Researcher: The target is a DUF2442 domain-containing protein, with this sequence: MTSKKIIERLQKQNWFVKCETEHEVALVLNACVDAKISWSHGASASCLPDLLLLKKPLFIEQNTEHGCGLRWDDLEPFRIGKNCEDITDWFFEELRNE

The starting nanobody, numbered sequentially along its chain, is: QVQLQESGGGLVQAGGSLRLSCAASGSISNIIAMGWYRQAPGKEREFVAGISSSGNTNYADSVKGRFTISRDNAKNTVYLQMNSLKPEDTAVYYCAVLKQLGPAPGGRIGELENYWGQGTQVTVSS

A model of the two together, with the target as the first chain:
């Protein structure tokens, strides 16, 4: 169960998490399930992206410049220089402290 | 556990074709993706092609238009048709499977685990 601290940060939007493994992808998406955040096209965050065999790192983001909901990219994040915070280290450290 | 049996590698001249196969057996329920990686000497293992349980496919840019991945769900087998082969395609090709290990409570994603085959050598001579 995702901590309130993590849920509150995810719900403030404009973040990304860099995932080096499919395990890390699942951790981020499960936190998004708990935070009630869906993919941009409406599917639950528990619906894994097709083709998780893609090259890593895989970036999962919620960026209001692209509308509501989650998106992913298997290339370097092209919007991280705007209002989107890299929360990667914080996110995984907070999970370990639970 | 998932066991993976690869076949179809070999030596082929540039411009030629090969078809790789990978059959999955054992605890094969909840396989959500299958695919191929390759590793050339002195290089890191790189993604080649993948196919999801829903049939969606993806390819590395270096193989798009030349390689085709397909799946036979009845046999739990994935295939890689490799056409217009080039010397730079020379590598050990590994079958890969992504499995979701059981359901998690509350509609969450269960543990994900990767399984790898032993590899099959593909050599493309100029």
């Amino acid at each position: 169960m995702t901590s309130k601290k993590i849920i509150e940060r995810l719900q403030k939007q404009n973040w990304f998490v860099k995932c080096e493994t499919e395990h890390e992808v699942a951790l981020v998406l499960n936190a998004c399930v708990d935070a009630k955040i869906s993919w941009s096209h409406g599917a639950s965050a528990s619906c894994l992206p097709d083709l998780l065999l893609l090259k890593k790192p895989l970036f999962i983001e919620q960026n209001t410049e692209h509308g509501c909901g989650l998106r992913w990219d298997d290339l370097e994040p092209f919007r991280i220089g705007k209002n989107c915070e890299d929360i990667t280290d914080w996110f995984f450290e907070e999970l370990r402290n639970e | 556990q998932v066991q993976l049996q690869e076949s179809g590698g070999g030596l082929v001249q540039a411009g030629g074709s090969l078809r790789l196969s990978c059959a999955a057996s054992g605890s094969i329920s909840n396989i959500i993706a299958m695919g191929w990686y390759r590793q050339a000497p002195g290089k890191e293992r790189e993604f080649v092609a993948g196919i999801s349980s829903s049939g969606n496919t993806n390819y590395a840019d270096s193989v798009k238009g030349r390689f085709t991945i397909s799946r036979d769900n009845a046999k739990n087998t994935v295939y890689l048709q490799m056409n217009s082969l080039k010397p730079e395609d020379t590598a050990v090709y590994y079958c890969a499977v992504l499995k979701q290990l059981g359901p998690a409570p509350g509609g969450r994603i269960g543990e994900l685990e990767n399984y790898w085959g032993q590899g099959t050598q593909v050599t493309v001579s100029s």

Modeller: All structures and binding effects here are computed predictions, and none of these binders has been made or measured.

Researcher: What happens with S52M in CDR2 and R108G in CDR3?

Modeller: Predicted binding is weaker, so the starting design remains the parent. The binder's Ser52 rests against target Asp50, while its Arg108 lies against Asn30 and forms a salt bridge with Asp34 on a target helix. The candidate has no reliable pose. Glycine cannot make that bridge and methionine may crowd Asp50, but their effects cannot be separated.

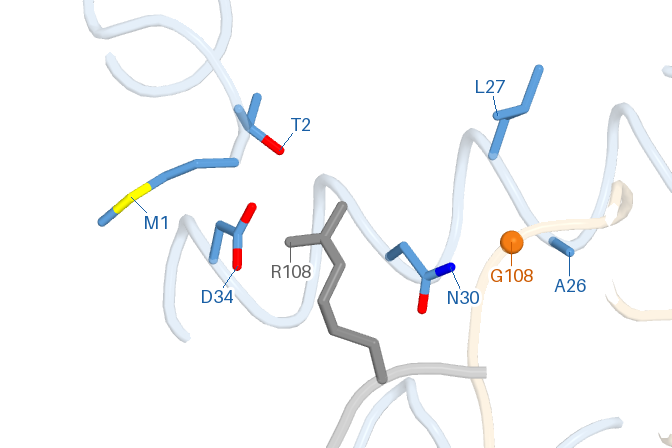
R108G is overlaid on the parent's pose near target Asn30 and Asp34, with the old side chain gray, the new one orange and target residues blue. These views use one predicted model apiece and draw its polar contacts as dashes; the description keeps to bonds found in a majority of the models.

Researcher: And N58M, in CDR2?

Modeller: Predicted binding is essentially unchanged, and the parent stays. Methionine sits against Leu51 and Leu54 in a target loop, just as asparagine does. Making this contact more hydrophobic apparently adds little.

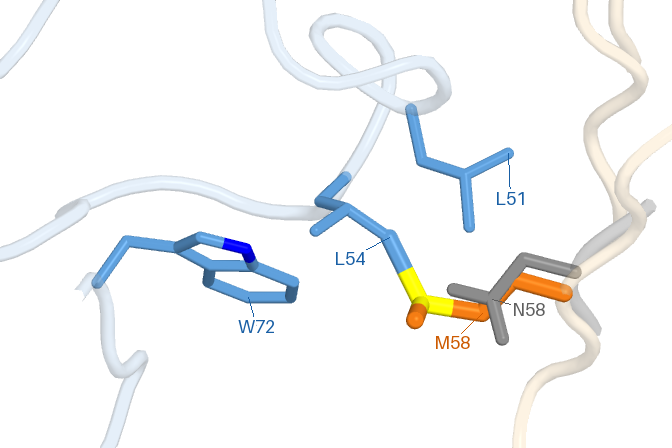
N58M is shown with target Leu51 and Leu54.

Researcher: What about S52G with R108H?

Modeller: This candidate is expected to be a stronger binder and becomes the parent. His108 trades the salt bridge for a hydrogen bond to target Asp34, keeps the contact with Asn30, and also packs against Val33 and Asp34. Gly52 only grazes target Asp50. A compact polar ring may suit the helix surface better than a long, flexible arginine, though either mutation could supply the gain.

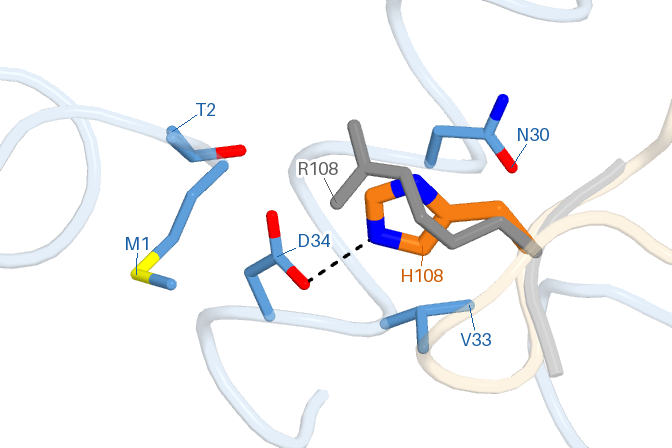
R108H is shown with target Asn30, Val33 and Asp34.

Researcher: How does I32V in CDR1 fare alongside H108S?

Modeller: The pair is predicted to destabilize the complex greatly and is dropped. Ile32 only brushes target Leu48 and Leu52, whereas His108 is well engaged with the helix. No dependable pose emerges. I suspect serine is too short to replace the ring, but the valine may contribute.

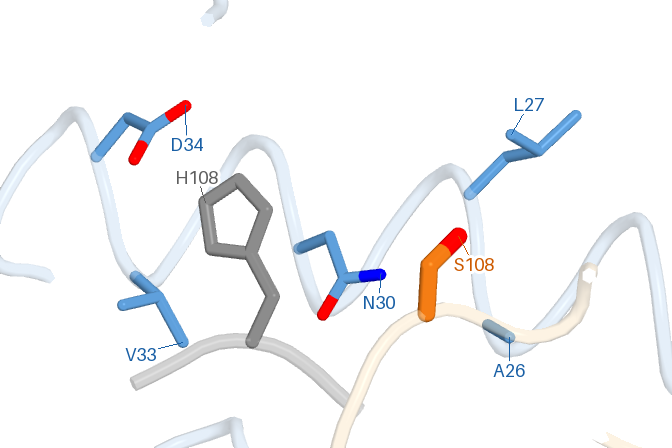
H108S is overlaid on the parent's pose near target Asn30, Val33 and Asp34.

Researcher: What do S54Q and I109K do?

Modeller: They give a large predicted loss, so the parent stands. In CDR2, Ser54 hydrogen-bonds to target Asp50. In CDR3, Ile109 nestles between Ala26, Leu29 and Asn30 of the target helix and Ser46 and Leu48 of the loop, with its backbone hydrogen-bonded to Asn30. The candidate's placement is uncertain. Lysine would bring charge into a largely nonpolar pocket, and glutamine may overshoot Asp50.

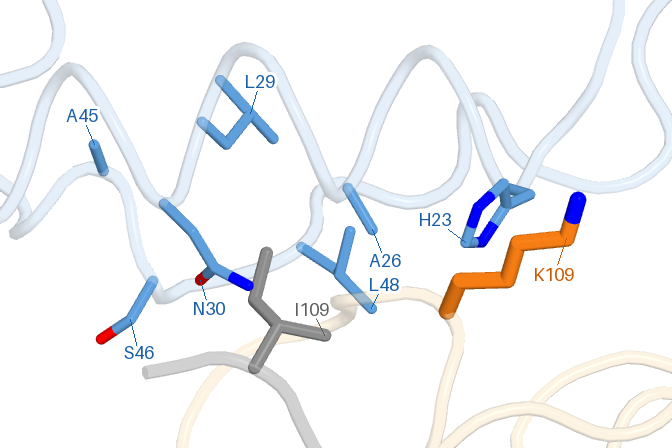
I109K is overlaid on the parent's pose among target Ala26, Leu29, Asn30 and Leu48.

Researcher: And N56L with L112Y?

Modeller: Predicted binding is much weaker, and neither is kept. The binder's Asn56 lies against target Asp50, and its Leu112 against Glu22. Leucine offers an acid no polar partner, and tyrosine may be too bulky beside the helix. Without a trustworthy pose, both explanations are tentative.

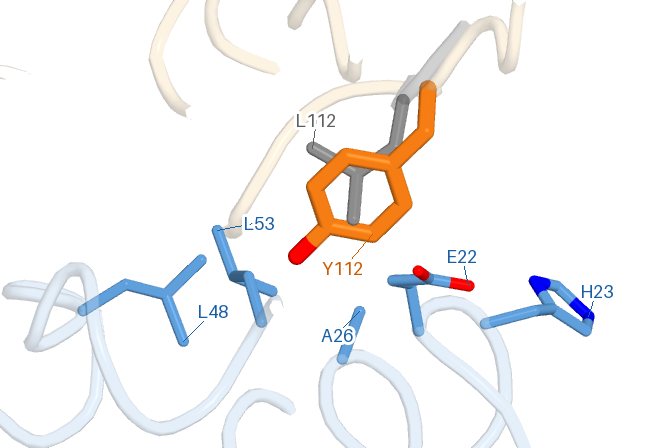
L112Y is shown with target Glu22, Ala26 and Leu53.

Researcher: What if H108S is paired with L98M, also in CDR3?

Modeller: That is predicted to diminish binding sharply, leaving the parent in place. Leu98 sits against target Leu52, and His108 hydrogen-bonds to Asp34. The candidate has no clear docking position. Two large losses now share H108S, which points toward the missing histidine without isolating it.

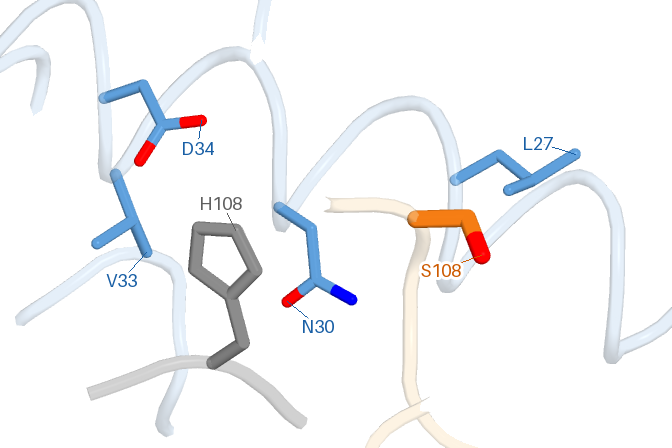
H108S is overlaid on the parent's pose beside target Asn30, Val33 and Asp34.

Researcher: How about N56S and N58L?

Modeller: Predicted binding holds about level, so the parent is retained. Asn56 leans on target Asp50, while Ser56 just skims Leu51. Position 58 shifts from target Leu54 to Leu51. Elsewhere, the binder's Ala33 moves from Leu53 to Leu54, and His108 loses its packing against Asp34. This edge of CDR2 seems able to rearrange at little cost.

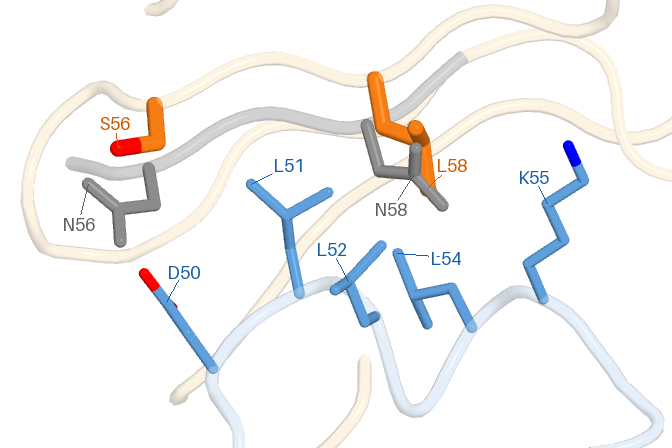
N58L and N56S are shown with target Asp50, Leu51 and Leu54.

Researcher: What comes of E111P and N114R in CDR3?

Modeller: They are predicted to stabilize the complex, and this candidate becomes the parent. Asn114 hardly reaches target Glu22, but Arg114 forms a salt bridge with it and hydrogen-bonds to the backbone of Leu53. Linking helix and loop plausibly outweighs repulsion from nearby target Lys56. Neither residue at position 111 contacts the target consistently, yet proline could stiffen CDR3, so the credit cannot be assigned.

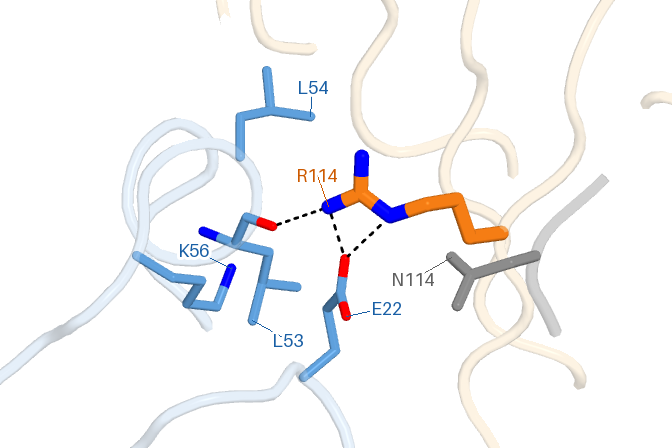
N114R is shown with target Glu22, Leu53 and Lys56.

Researcher: And I109Q by itself?

Modeller: It is expected to be a much weaker binder and is discarded. Ile109 fills the pocket lined by target Ala26, Leu29 and Leu48, and with glutamine the pose becomes unreliable. Here the loss belongs to one mutation. The likely reason is that a polar amide replaces a branched hydrocarbon that fits the pocket.

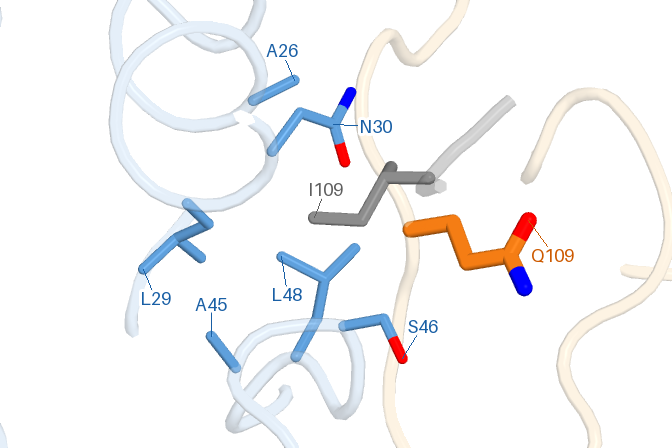
I109Q is overlaid on the parent's pose among target Ala26, Leu29, Asn30 and Leu48.

Researcher: What about S54I with L98R?

Modeller: A large predicted loss follows, and the parent stays. Ser54 hydrogen-bonds to target Asp50 through both backbone and side chain, and Leu98 now rests against Glu22 and Leu53. No convincing pose remains. Isoleucine lacks the hydroxyl, while arginine would put a charge against Leu53 and close to the binder's own Arg114. Either could be costly.

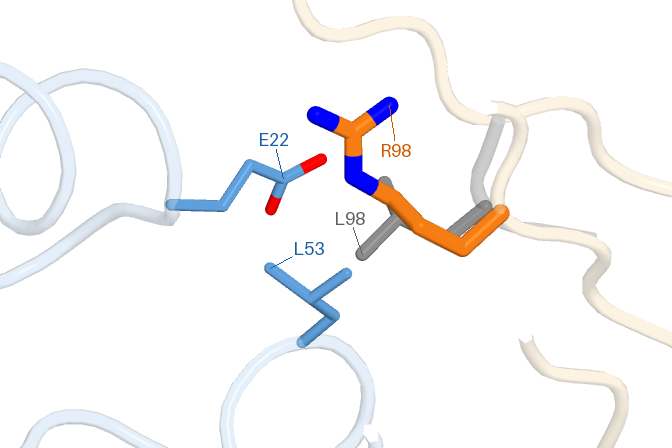
L98R is shown with target Glu22 and Leu53.

Researcher: How do L98W and R114Y compare with the parent?

Modeller: They are predicted to destabilize the complex severely, so neither carries forward. Both parent residues meet target Glu22 and Leu53, Leu98 through packing and Arg114 through polar bonds. The new arrangement is unresolved, but tyrosine cannot form the salt bridge, and two large rings may overfill the space.

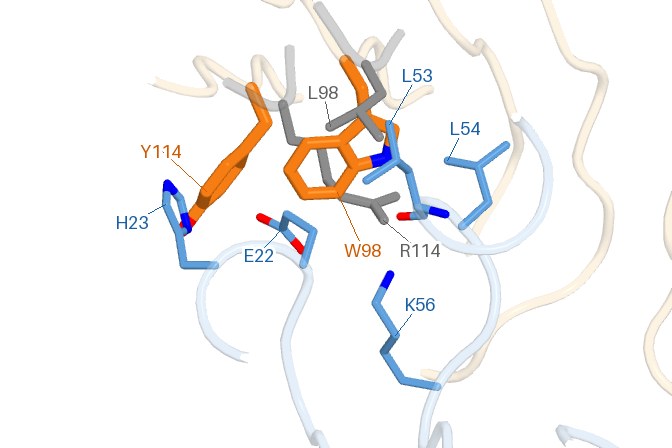
L98W and R114Y are shown with target Glu22, Leu53 and Lys56.

Researcher: And N58D together with I109D?

Modeller: Predicted binding is far weaker, and the parent is kept. Asn58 makes only glancing contact with target Leu51 and Lys55, whereas Ile109 occupies the pocket. The candidate cannot be placed with confidence. Burying a carboxylate beside target Leu29 and Leu48 is the likelier problem, given the result with glutamine.

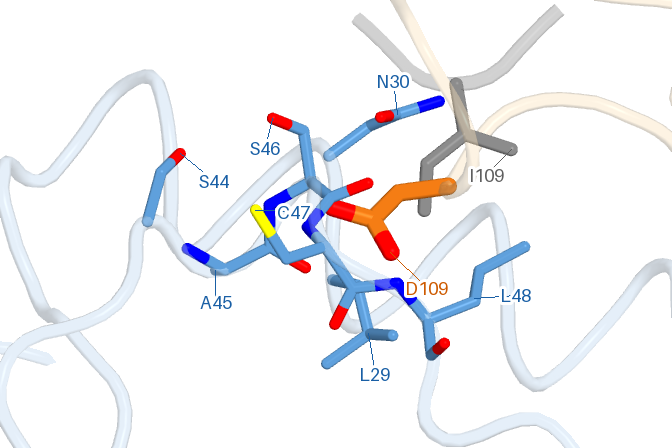
I109D is overlaid on the parent's pose near target Leu29, Asn30 and Leu48.

Researcher: What happens with H108M and I109H?

Modeller: This pair is predicted to diminish binding greatly and is set aside. Methionine cannot reproduce the hydrogen bond from His108 to target Asp34, and histidine puts a flat, polar ring where Ile109 meets Leu29 and Leu48. With the pose in doubt, I cannot say which matters more.

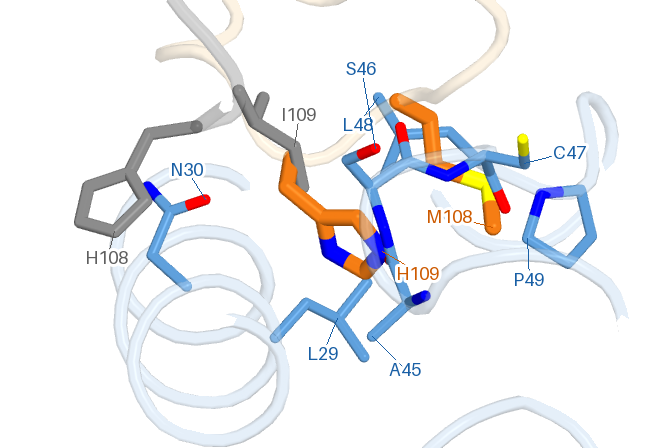
I109H and H108M are overlaid on the parent's pose near target Leu29, Asn30 and Leu48.

Researcher: What about I51V and N58Y in CDR2?

Modeller: There is no appreciable predicted change, so the parent remains. The binder's Ile51 grazes target Leu54, and its Asn58 grazes Leu51 and Lys55. Neither replacement keeps a consistent contact, and Ser54 loses its backbone hydrogen bond to target Asp50. Both mutated positions appear peripheral.

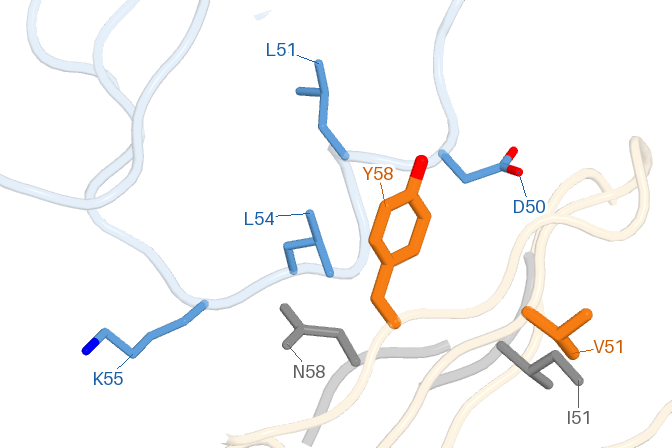
N58Y and I51V are shown with target Asp50, Leu51, Leu54 and Lys55.

Researcher: And G107L with I109Y?

Modeller: This is expected to be a far weaker binder and is not kept. Gly107 passes lightly over target Val33 and Ser46, next to the pocket holding Ile109. No stable placement is found. Tyrosine may be too large for that pocket, and leucine adds bulk where the parent has no side chain.

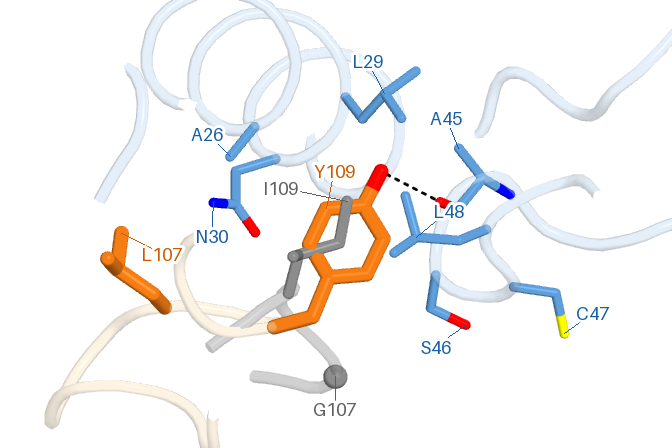
I109Y and G107L are shown with target Leu29, Asn30, Ser46 and Leu48.

Researcher: How do G107P and L112R fare?

Modeller: They bring a large predicted loss, and the parent holds. Gly107 has only faint contacts, but Leu112 now packs against target Glu22, Leu48 and Leu53. The candidate's pose is uncertain. Arginine probably suits those leucines poorly despite the nearby acid, and proline may forbid a bend that glycine allows.

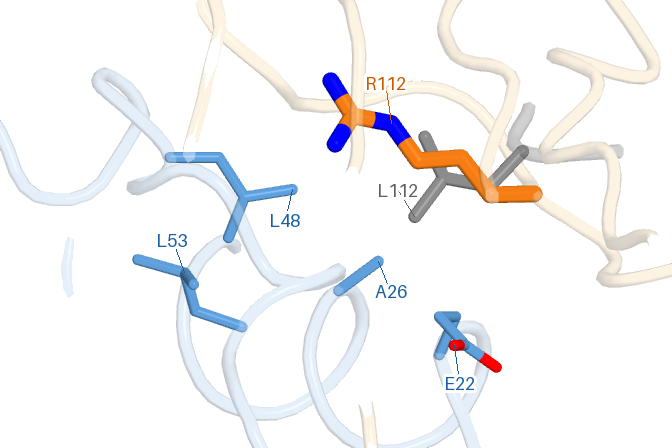
L112R is shown with target Glu22, Leu48 and Leu53.

Researcher: What does A33N do in CDR1?

Modeller: It is predicted to boost binding greatly and becomes the parent. Ala33 simply rests against target Leu54. Asn33 keeps that contact and hydrogen-bonds to the backbone of Asp50 and Leu52, while the neighbouring binder Ile32 settles against Leu48 and Asp50. Leu98 loses contact with target Glu22, and Ile109 no longer packs on Ala26 or Asn30. Pairing a short amide with the loop's exposed backbone apparently more than compensates.

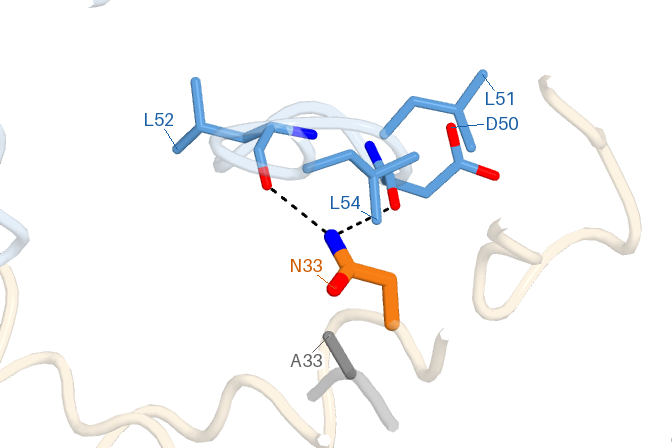
A33N is shown with target Asp50, Leu51, Leu52 and Leu54.

Researcher: Which design is best overall?

Modeller: The one carrying A33N, S52G, R108H, E111P and N114R. Its predicted binding is far stronger than the start's, and its modelled interface is confident. Its sequence is: QVQLQESGGGLVQAGGSLRLSCAASGSISNIINMGWYRQAPGKEREFVAGIGSSGNTNYADSVKGRFTISRDNAKNTVYLQMNSLKPEDTAVYYCAVLKQLGPAPGGHIGPLERYWGQGTQVTVSS

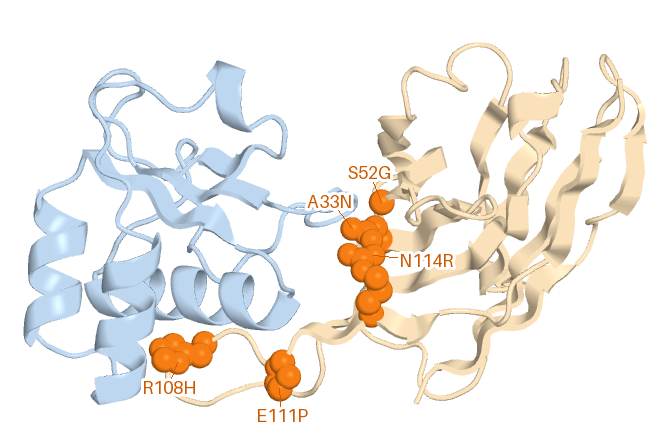
The final complex is shown with the target pale blue, the binder pale orange and side chains that differ from the start as orange spheres.

Researcher: What does this target want from a binder?

Modeller: The predictions favor gripping its helix and loop together. Along the loop, they favor short polar side chains: binder Asn33 for the backbone, and Ser54 and Asn56 for target Asp50. Framework Tyr37 and Phe47 add a backbone hydrogen bond and packing at target Leu54.

Between helix and loop, they favor aliphatic residues, above all Ile109 against target Leu29 and Leu48, supported by binder Leu98 and Leu112. For the helix's acids, they favor His108 at Asp34 and Arg114 at Glu22, though each arrived with another mutation.

They disfavor a polar residue at binder position 109. Paired mutations also argue, less directly, against charges or large rings at 98, 109 and 112, serine or glycine at 108, larger residues at 54, and replacing Gly107. Position 58 accepts several uncharged side chains without a predicted gain.